# Nanobody substitutions against a Bacteroides lipocalin family protein

Target sequence: MSKFWAIKDDVQTVPYVDLERYMGLWYEIASYPKWFEKGLTDVSAYYAIDGNSVNVINSGYKNGKLKRAKGRAAVVEGWGNARLKVSFFRPFYGKYWVVDLAPDYSWAVVSHPRRSSLWILCRTKTMDEACYESILNRLASNGFDTSLLVRMHHSL

Starting nanobody (both chains numbered sequentially): QVQLVESGGGLVQAGGSLRLSCAVSGRITSDYAAGWFRQAPGKEREFVATILLSSGSTLYADSVKGRFTISRDTAKNMVFLQMNSLKIEDTALYYCAVVRSDEFIGPFYISRNAYWGQGTQVTVSS

Structure prediction before any mutation:
């Protein structure tokens, strides 16, 4: 039976993520609204393996001022590295589920399992529009409301 | 259905104290975090303090550390913010919020599924 027709199905993650290939810099292309931090631009995330965990640096600009947050992520065992917990303030954390991933790791889609958060990430500040639309179509088919996505503005 | 009602705001002189209360009605579980946020006129809402309901672990914004204390009463479904040594820059509308602890991702984002109160005004005068 195809899950394509089951709007309320649990969020599915990709079967495997090569964690070393996933590391490095990701630019936000679009995300669900940031209710309290409107006006952010140039949002990026940087990931680097550090022993059994991952160092996380989120960056962005608001009113010309750099905003940066340092955190850590841990892989949840048994899901092919596609499910992580990310924390910027211990003991608080957020679930980080890789729900779509380019075969060449050029873009990724990340969500919370309750569909309460969604990010479309790319190795470059812009994404081919046909590729973006294909991602949106798959997200809509998997129960995400893509009309809520807000595009990120990057300088250059 | 979860509802939050803040109280305890008011006008206070700089250096004074206020205690904010947040009454939580409806079903929440120990896997929630509660927090206080504030919004000054013309500014974005900012994080003040949070507490994990299961353990009582706390986190504070740098601007309020040492002056503000968040606490909870799990039996009464209450969250509090004791504000001491108040400064003029603490003037804001203060909001209580609750969210599942696994949906609090970081300083750029809080989950769309957070529950918010209406806010209580704190005004600090010279």
């Amino acid at each position: 039976m195809s899950k394509f027709w089951a709007i309320k199905d649990d969020v599915q993650t990709v079967p495997y993520v090569d964690l070393e290939r996933y590391m490095g810099l990701w630019y936000e292309i679009a995300s669900y609204p940031k209710w309290f931090e409107k006006g952010l631009t140039d949002v990026s995330a940087y990931y680097a393996i550090d022993g059994n965990s991952v160092n996380v640096i989120n960056s962005g600009y608001k009113n010309g001022k750099l905003k940066r947050a340092k955190g850590r992520a841990a892989v949840v065992e048994g899901w092919g590295n596609a499910r992580l917990k990310v924390s910027f303030f211990r003991p608080f954390y957020g679930k980080y589920w890789v729900v779509d991933l380019a075969p060449d790791y050029s873009w990724a889609v990340v969500s919370h399992p309750r569909r309460s958060s969604l990010w479309i990430l790319c190795r470059t500040k812009t994404m081919d529009e046909a590729c973006y639309e294909s991602i949106l179509n798959r997200l809509a088919s998997n129960g995400f409301d893509t009309s809520l996505l807000v595009r990120m503005h990057h300088s250059l | 259905q979860v509802q939050l009602v803040e109280s305890g705001g008011g006008l206070v002189q700089a250096g004074g104290s206020l205690r904010l209360s947040c009454a939580v009605s409806g079903r929440i579980t120990s896997d929630y975090a509660a927090g206080w946020f504030r919004q000054a006129p013309g500014k974005e809402r900012e994080f003040v303090a949070t507490i994990l309901l299961s353990s009582g672990s706390t986190l504070y914004a740098d601007s309020v550390k040492g002056r503000f204390t968040i606490s909870r009463d799990t039996a009464k479904n209450m969250v509090f913010l004791q504000m001491n040594s108040l400064k003029i820059e603490d003037t804001a509308l203060y909001y209580c919020a609750v969210v599942r602890s696994d949906e609090f991702i970081g300083p750029f984002y809080i989950s769309r599924n957070a529950y918010w109160g209406q806010g209580t005004q704190v005004t600090v005068s010279s």

All structures and outcomes here are model-based predictions, untested by experiment.

## Candidate 1: Asp102Arg/Gly106Pro

What happens when the binder's CDR3 takes a charge reversal and a proline?

Prediction: Computed affinity is far lower, with no reliable pose. Asp102 formed a salt bridge with target Lys95, which arginine would likely repel. Gly106 only grazed the target, but proline could distort the loop, so either substitution may contribute.

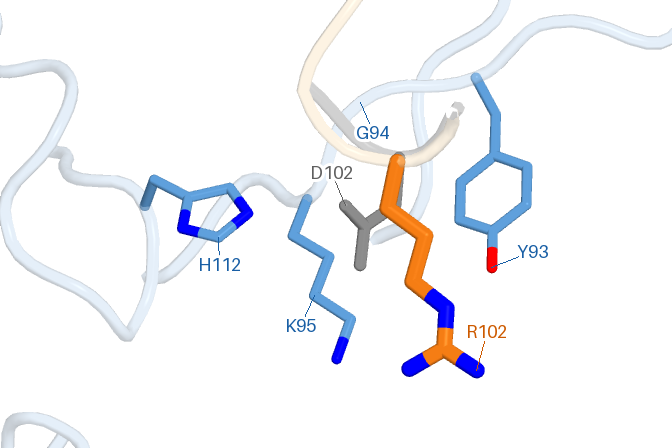
Asp102Arg near target Lys95 and His112, with the old side chain gray, the new one orange and target residues blue. Each close-up shows one of several predicted models, with close polar atoms joined by dashes; only those that persist from model to model count as bonds in the text.

## Candidate 2: Phe108Gly/Ser111Gly

How does CDR3 fare with two side chains removed?

Prediction: The pair is computed to be unfavorable, and its placement is uncertain. Phe108 rested against target Leu40, Asn58, Ser59 and Lys67, while Ser111 brushed target Ser116. Two glycines may leave the loop too flexible.

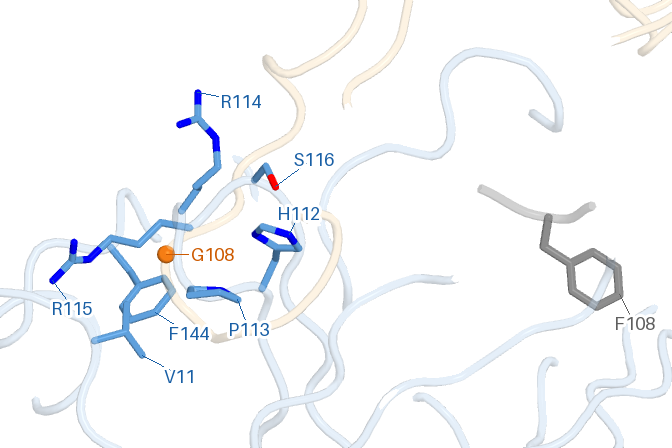
Phe108Gly, laid onto the earlier design's pose, with target residues including His112, Arg114 and Ser116.

## Candidate 3: Leu52Phe/Arg112Met

What do a larger CDR2 residue and one less CDR3 charge bring?

Prediction: Modelled affinity is lower, and no dependable pose emerges. Leu52 lay against target Pro91 and Phe92, and Arg112 against target Tyr32 and Leu148. Either fit could be disturbed.

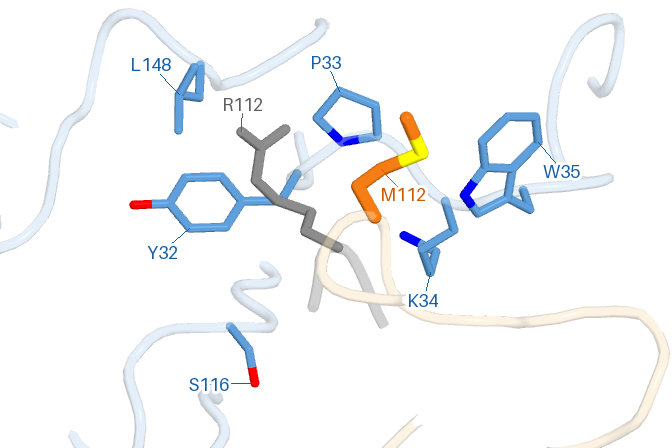
Arg112Met with target Tyr32, Ser116 and Leu148.

## Candidate 4: Phe108Arg

Can a charged side chain replace this CDR3 ring?

Prediction: Computed affinity is about unchanged. Arg108 gives up the ring's contacts and meets target Glu37, while a few contacts elsewhere disappear. The ring seems dispensable, and the starting design remains the running best.

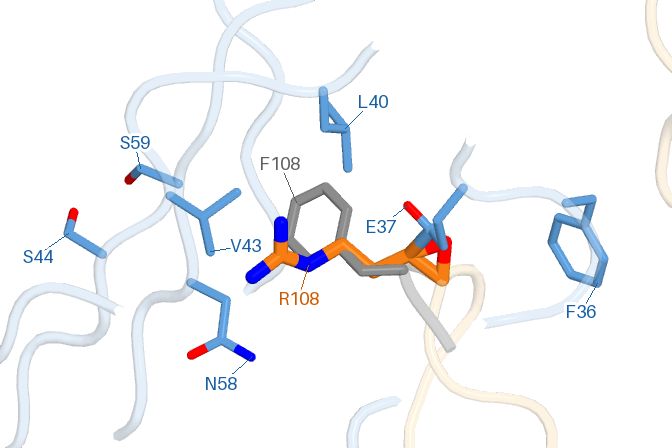
Phe108Arg with target Glu37, Leu40 and Asn58.

## Candidate 5: Glu103Tyr/Ile110Thr

What follows when a CDR3 acid turns aromatic and an isoleucine turns polar?

Prediction: The combination is computed to be strongly unfavorable, without a trustworthy pose. Glu103 touched target His112 and paired with target Arg114, whereas Ile110 had no consistent contact. Tyrosine's bulk or lack of charge is a plausible, unisolated cause.

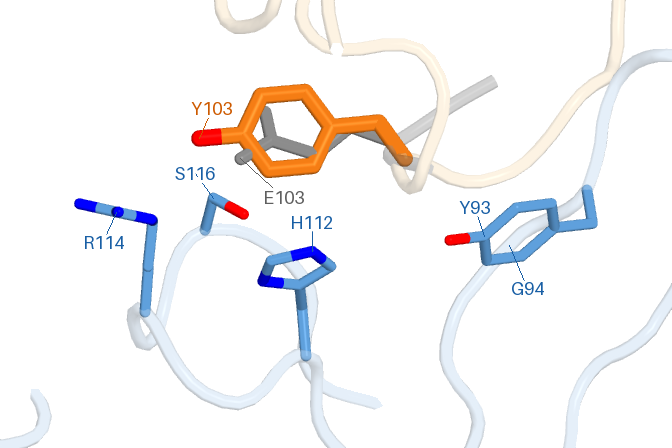
Glu103Tyr with target His112, Arg114 and Ser116.

## Candidate 6: Glu103Arg/Tyr109Ile

How does CDR3 respond to a positive charge at 103 and a branched side chain at 109?

Prediction: Modelled affinity is much lower, and the pose is unresolved. Arg103 might repel target Arg114. Isoleucine also cannot reproduce Tyr109's hydrogen bond to the target's Ser116 backbone, and may fit differently against target Lys34, Ser117 and Trp119.

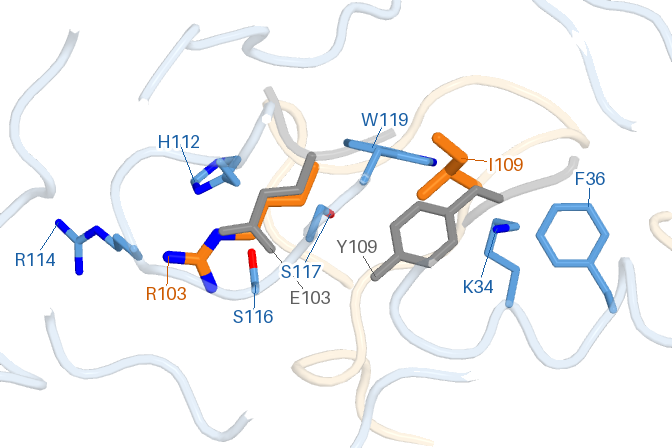
Glu103Arg/Tyr109Ile with target Lys34, Arg114, Ser116 and Trp119.

## Candidate 7: Ile105Pro

What does a proline do at this point in CDR3?

Prediction: Computed affinity is higher, making this the running best. Ile105 touched target Trp119; Pro105 instead nestles against target Phe88, Tyr93 and Gly94 and forms a backbone hydrogen bond with Phe88. Binder Phe104 gains another with target Tyr93. Although a few contacts elsewhere are lost, proline probably holds the loop in a shape suited to backbone pairing.

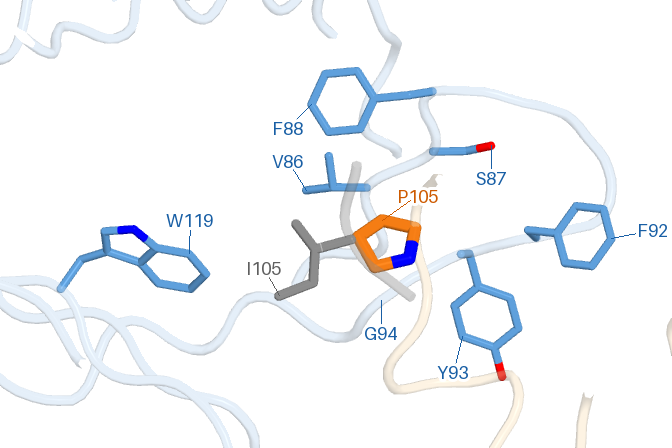
Ile105Pro with target Phe88, Tyr93, Gly94 and Trp119.

## Candidate 8: Leu52Val

What is the effect of shortening this CDR2 side chain?

Prediction: Valine is computed to be unfavorable. Leucine covered target Pro91 and Phe92, but valine reaches only Phe92, probably leaving this hydrophobic patch less buried.

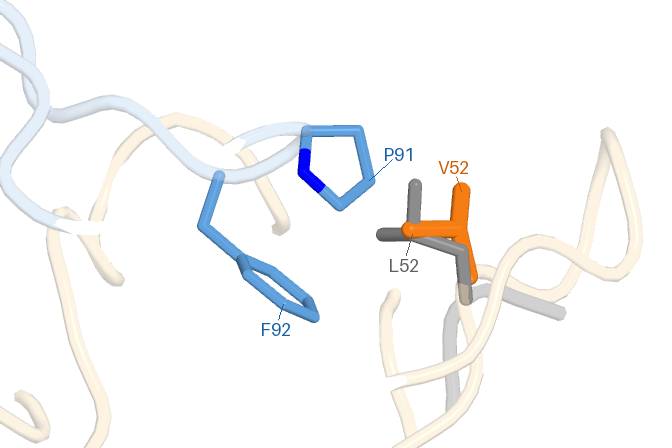
Leu52Val with target Pro91 and Phe92.

## Candidate 9: Glu103Asp/Phe104Tyr

How do a shorter acid and an added hydroxyl affect CDR3?

Prediction: The pair is computed to be favorable and becomes the running best, retaining Pro105. Asp103 still touches target His112 but trades the salt bridge with target Arg114 for a hydrogen bond to target Ser116. Tyr104 keeps phenylalanine's contacts with target Phe92 and Tyr93. This candidate alone cannot divide the credit.

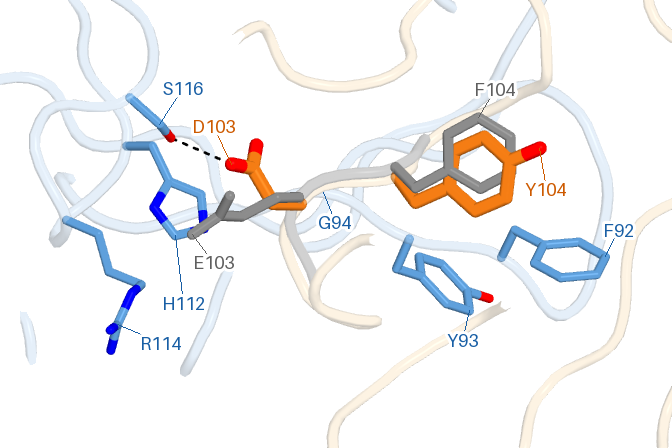
Glu103Asp/Phe104Tyr with target Phe92, Tyr93, His112, Arg114 and Ser116.

## Candidate 10: Ile110Val

Does one methyl group matter here in CDR3?

Prediction: Modelled affinity is essentially level, so the running best stays. Ile110 now leans on target Trp35 and Phe36, which valine only skims. Binder Leu52 and Leu59 also lose some contact. Tight packing at 110 appears unnecessary.

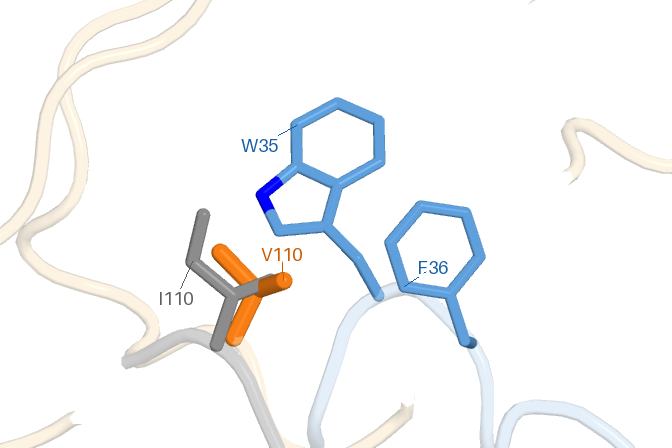
Ile110Val with target Trp35 and Phe36.

## Candidate 11: Tyr104His/Pro107Phe

What comes of exchanging two CDR3 rings?

Prediction: Computed affinity is lower. His104 preserves the contacts with target Phe92 and Tyr93, and Phe107, like proline, touches target Phe89. However, binder Pro105 loses a backbone hydrogen bond to Phe89, perhaps reflecting an altered loop shape.

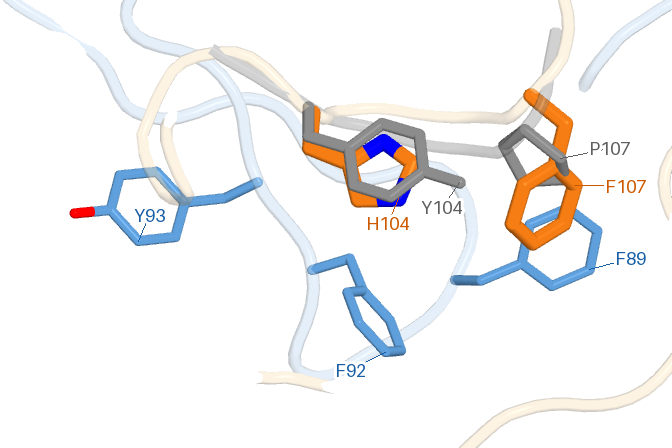
Tyr104His/Pro107Phe with target Phe89, Phe92 and Tyr93.

## Candidate 12: Asp102Gln/Tyr109Lys

How does CDR3 fare with an amide at 102 and an amine at 109?

Prediction: Together they are computed to be highly unfavorable, with no credible pose. Glutamine cannot supply Asp102's salt bridge to target Lys95. Lysine removes a ring that touched target Glu37, Ala69 and Phe88 and hydrogen-bonded to target Asn58. Either loss could matter.

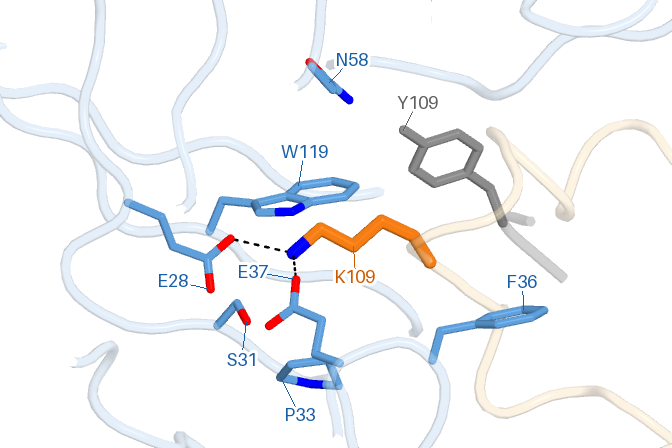
Tyr109Lys with target Phe36, Glu37 and Asn58.

## Candidate 13: Asp102Ala

What happens when only this CDR3 carboxylate is removed?

Prediction: Modelled affinity is far lower, and the binder cannot be placed reliably. Asp102 joined target Lys95 and His112 through a salt bridge and both backbone and side-chain hydrogen bonds. This single substitution suggests that its side chain anchors the loop.

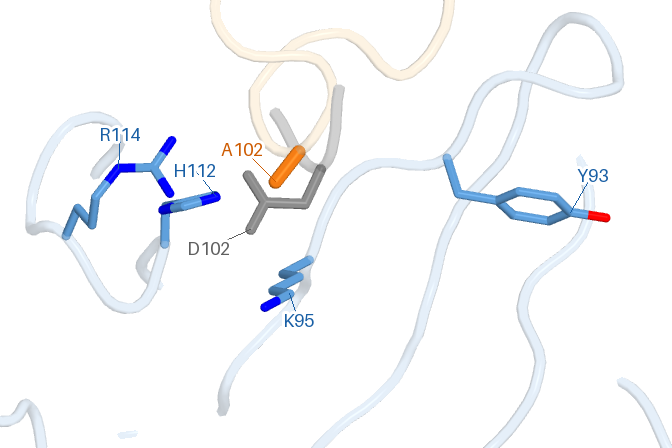
Asp102Ala with target Lys95 and His112.

## Candidate 14: Ser111Leu/Arg112Leu

What do two leucines do on this stretch of CDR3?

Prediction: They are computed to be strongly unfavorable. Leu111 reaches target Trp35, where serine made only glancing contacts nearby. Leu112 gives up arginine's hold on target Tyr32 and Ser116, and binder Tyr109 leaves target Ala69. Arginine's reach may matter, though its role is not isolated.

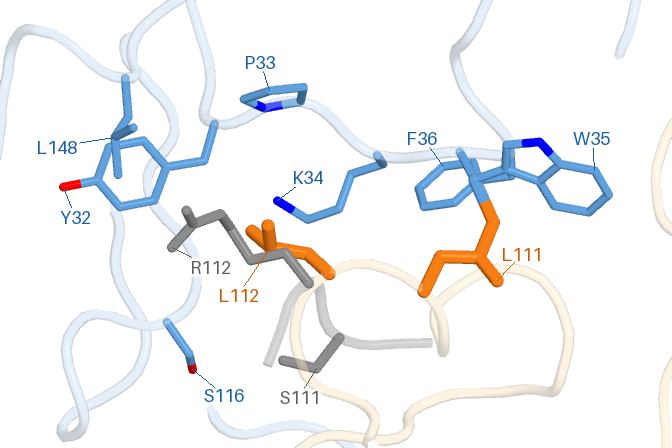
Ser111Leu/Arg112Leu with target Tyr32, Trp35 and Ser116.

## Candidate 15: Asp102Glu

What changes when this CDR3 acid grows by one methylene?

Prediction: Computed affinity is much lower. Glu102 keeps the salt bridge to target Lys95 and adds one to target Arg114, but loses the side-chain hydrogen bond to target His112. Binder Arg112 also leaves target Ser116. Aspartate's precise geometry seems to matter as well as its charge.

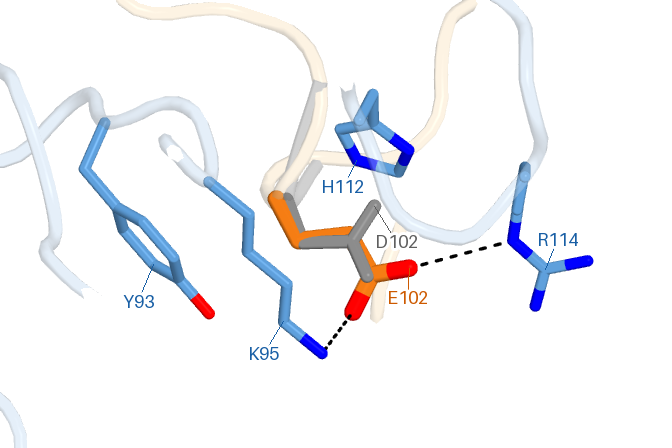
Asp102Glu with target Lys95, His112 and Arg114.

## Candidate 16: Arg100Met/Tyr109Glu

How does making CDR3 more negative play out?

Prediction: Modelled affinity is roughly the same, and neither substitution is kept. Met100 still touches target Arg114, without arginine's like charge. Of tyrosine's target partners, Glu109 retains only Phe88. Relieved repulsion might offset lost contacts, or both effects may be small.

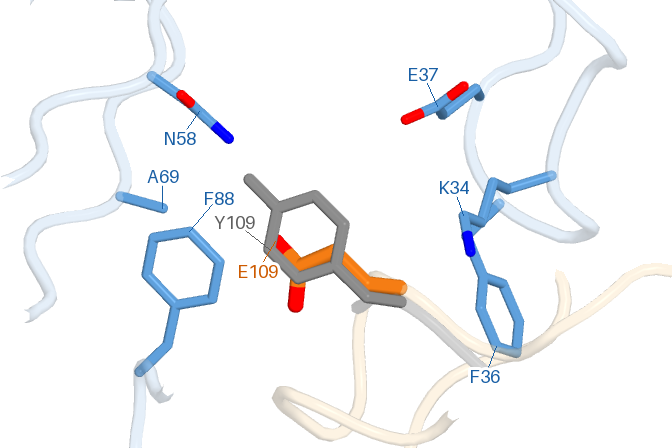
Tyr109Glu with target Glu37, Asn58, Ala69 and Phe88.

## Candidate 17: Phe108Tyr/Asn113Gly

What results from adding a hydroxyl and removing an amide side chain in CDR3?

Prediction: Computed affinity is higher, and both substitutions join the running best. Tyr108 settles against target Phe36, which phenylalanine by now only brushed, while Gly113 eases away from target Ser116. Binder Pro105 loses its bond to target Phe89, but framework Glu44 and Arg45 gain hydrogen bonds to target Asn63 and the Trp35 backbone. The pair may let the framework sit closer.

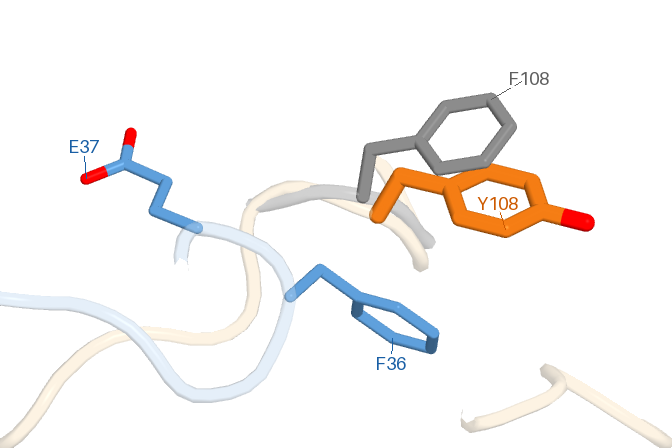
Phe108Tyr with target Phe36 and Glu37.

## Candidate 18: Asp103Glu

What does restoring the original CDR3 glutamate do in this setting?

Prediction: The reversal is computed to be highly unfavorable. Glu103 keeps the contacts with target His112 and Ser116 and regains the salt bridge to target Arg114. Yet binder Glu44 and Arg45 lose their new hydrogen bonds, suggesting that the longer acid shifts the whole binder. Asp103 stays.

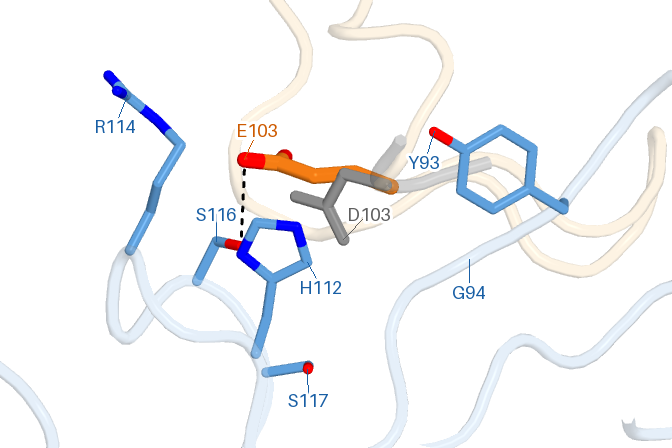
Asp103Glu with target His112, Arg114 and Ser116.

## The overall best design

Candidate 17 is the overall best, carrying Glu103Asp/Phe104Tyr/Ile105Pro/Phe108Tyr/Asn113Gly. Its modelled interface is confident, and its predicted affinity is far higher than the starting design's.

Final sequence: QVQLVESGGGLVQAGGSLRLSCAVSGRITSDYAAGWFRQAPGKEREFVATILLSSGSTLYADSVKGRFTISRDTAKNMVFLQMNSLKIEDTALYYCAVVRSDDYPGPYYISRGAYWGQGTQVTVSS

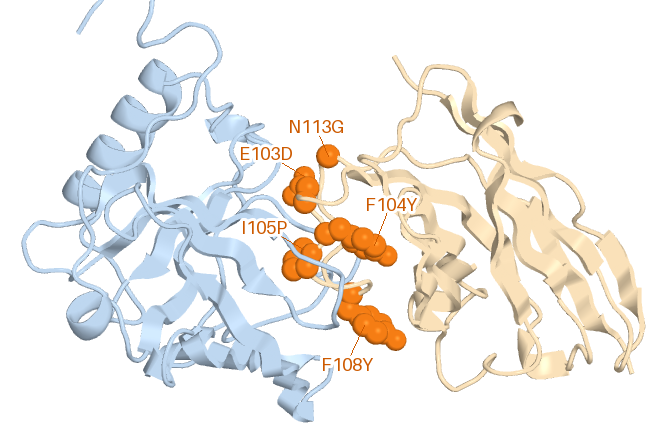
The final complex, with the target pale blue, the binder pale orange and side chains that differ from the start as orange spheres.

## What this target wants from a binder

The predictions favor short acids in CDR3: Asp102 against target Lys95 and His112, and Asp103 against target His112 and Ser116. Glutamate at either position is computed to be highly unfavorable despite an extra salt bridge.

They also favor Pro105, which appears to help the binder's backbone pair with target Phe88 and Tyr93, and Leu52 over valine for covering target Pro91 and Phe92. Tyr104 and the Tyr108/Gly113 pair accompany gains, although their individual contributions are unknown. In the final model, Tyr108, Ile110 and framework Phe37, Arg45, Tyr95 and Trp116 gather around target Trp35 and Phe36.

Binder positions 108 and 110 tolerate some variation, as do 100 and 109 when changed together. Pro107 and Arg112 are prudent to keep, though the evidence comes only from paired substitutions. Above all, the predictions argue against replacing Asp102, lengthening Asp103 or shortening Leu52.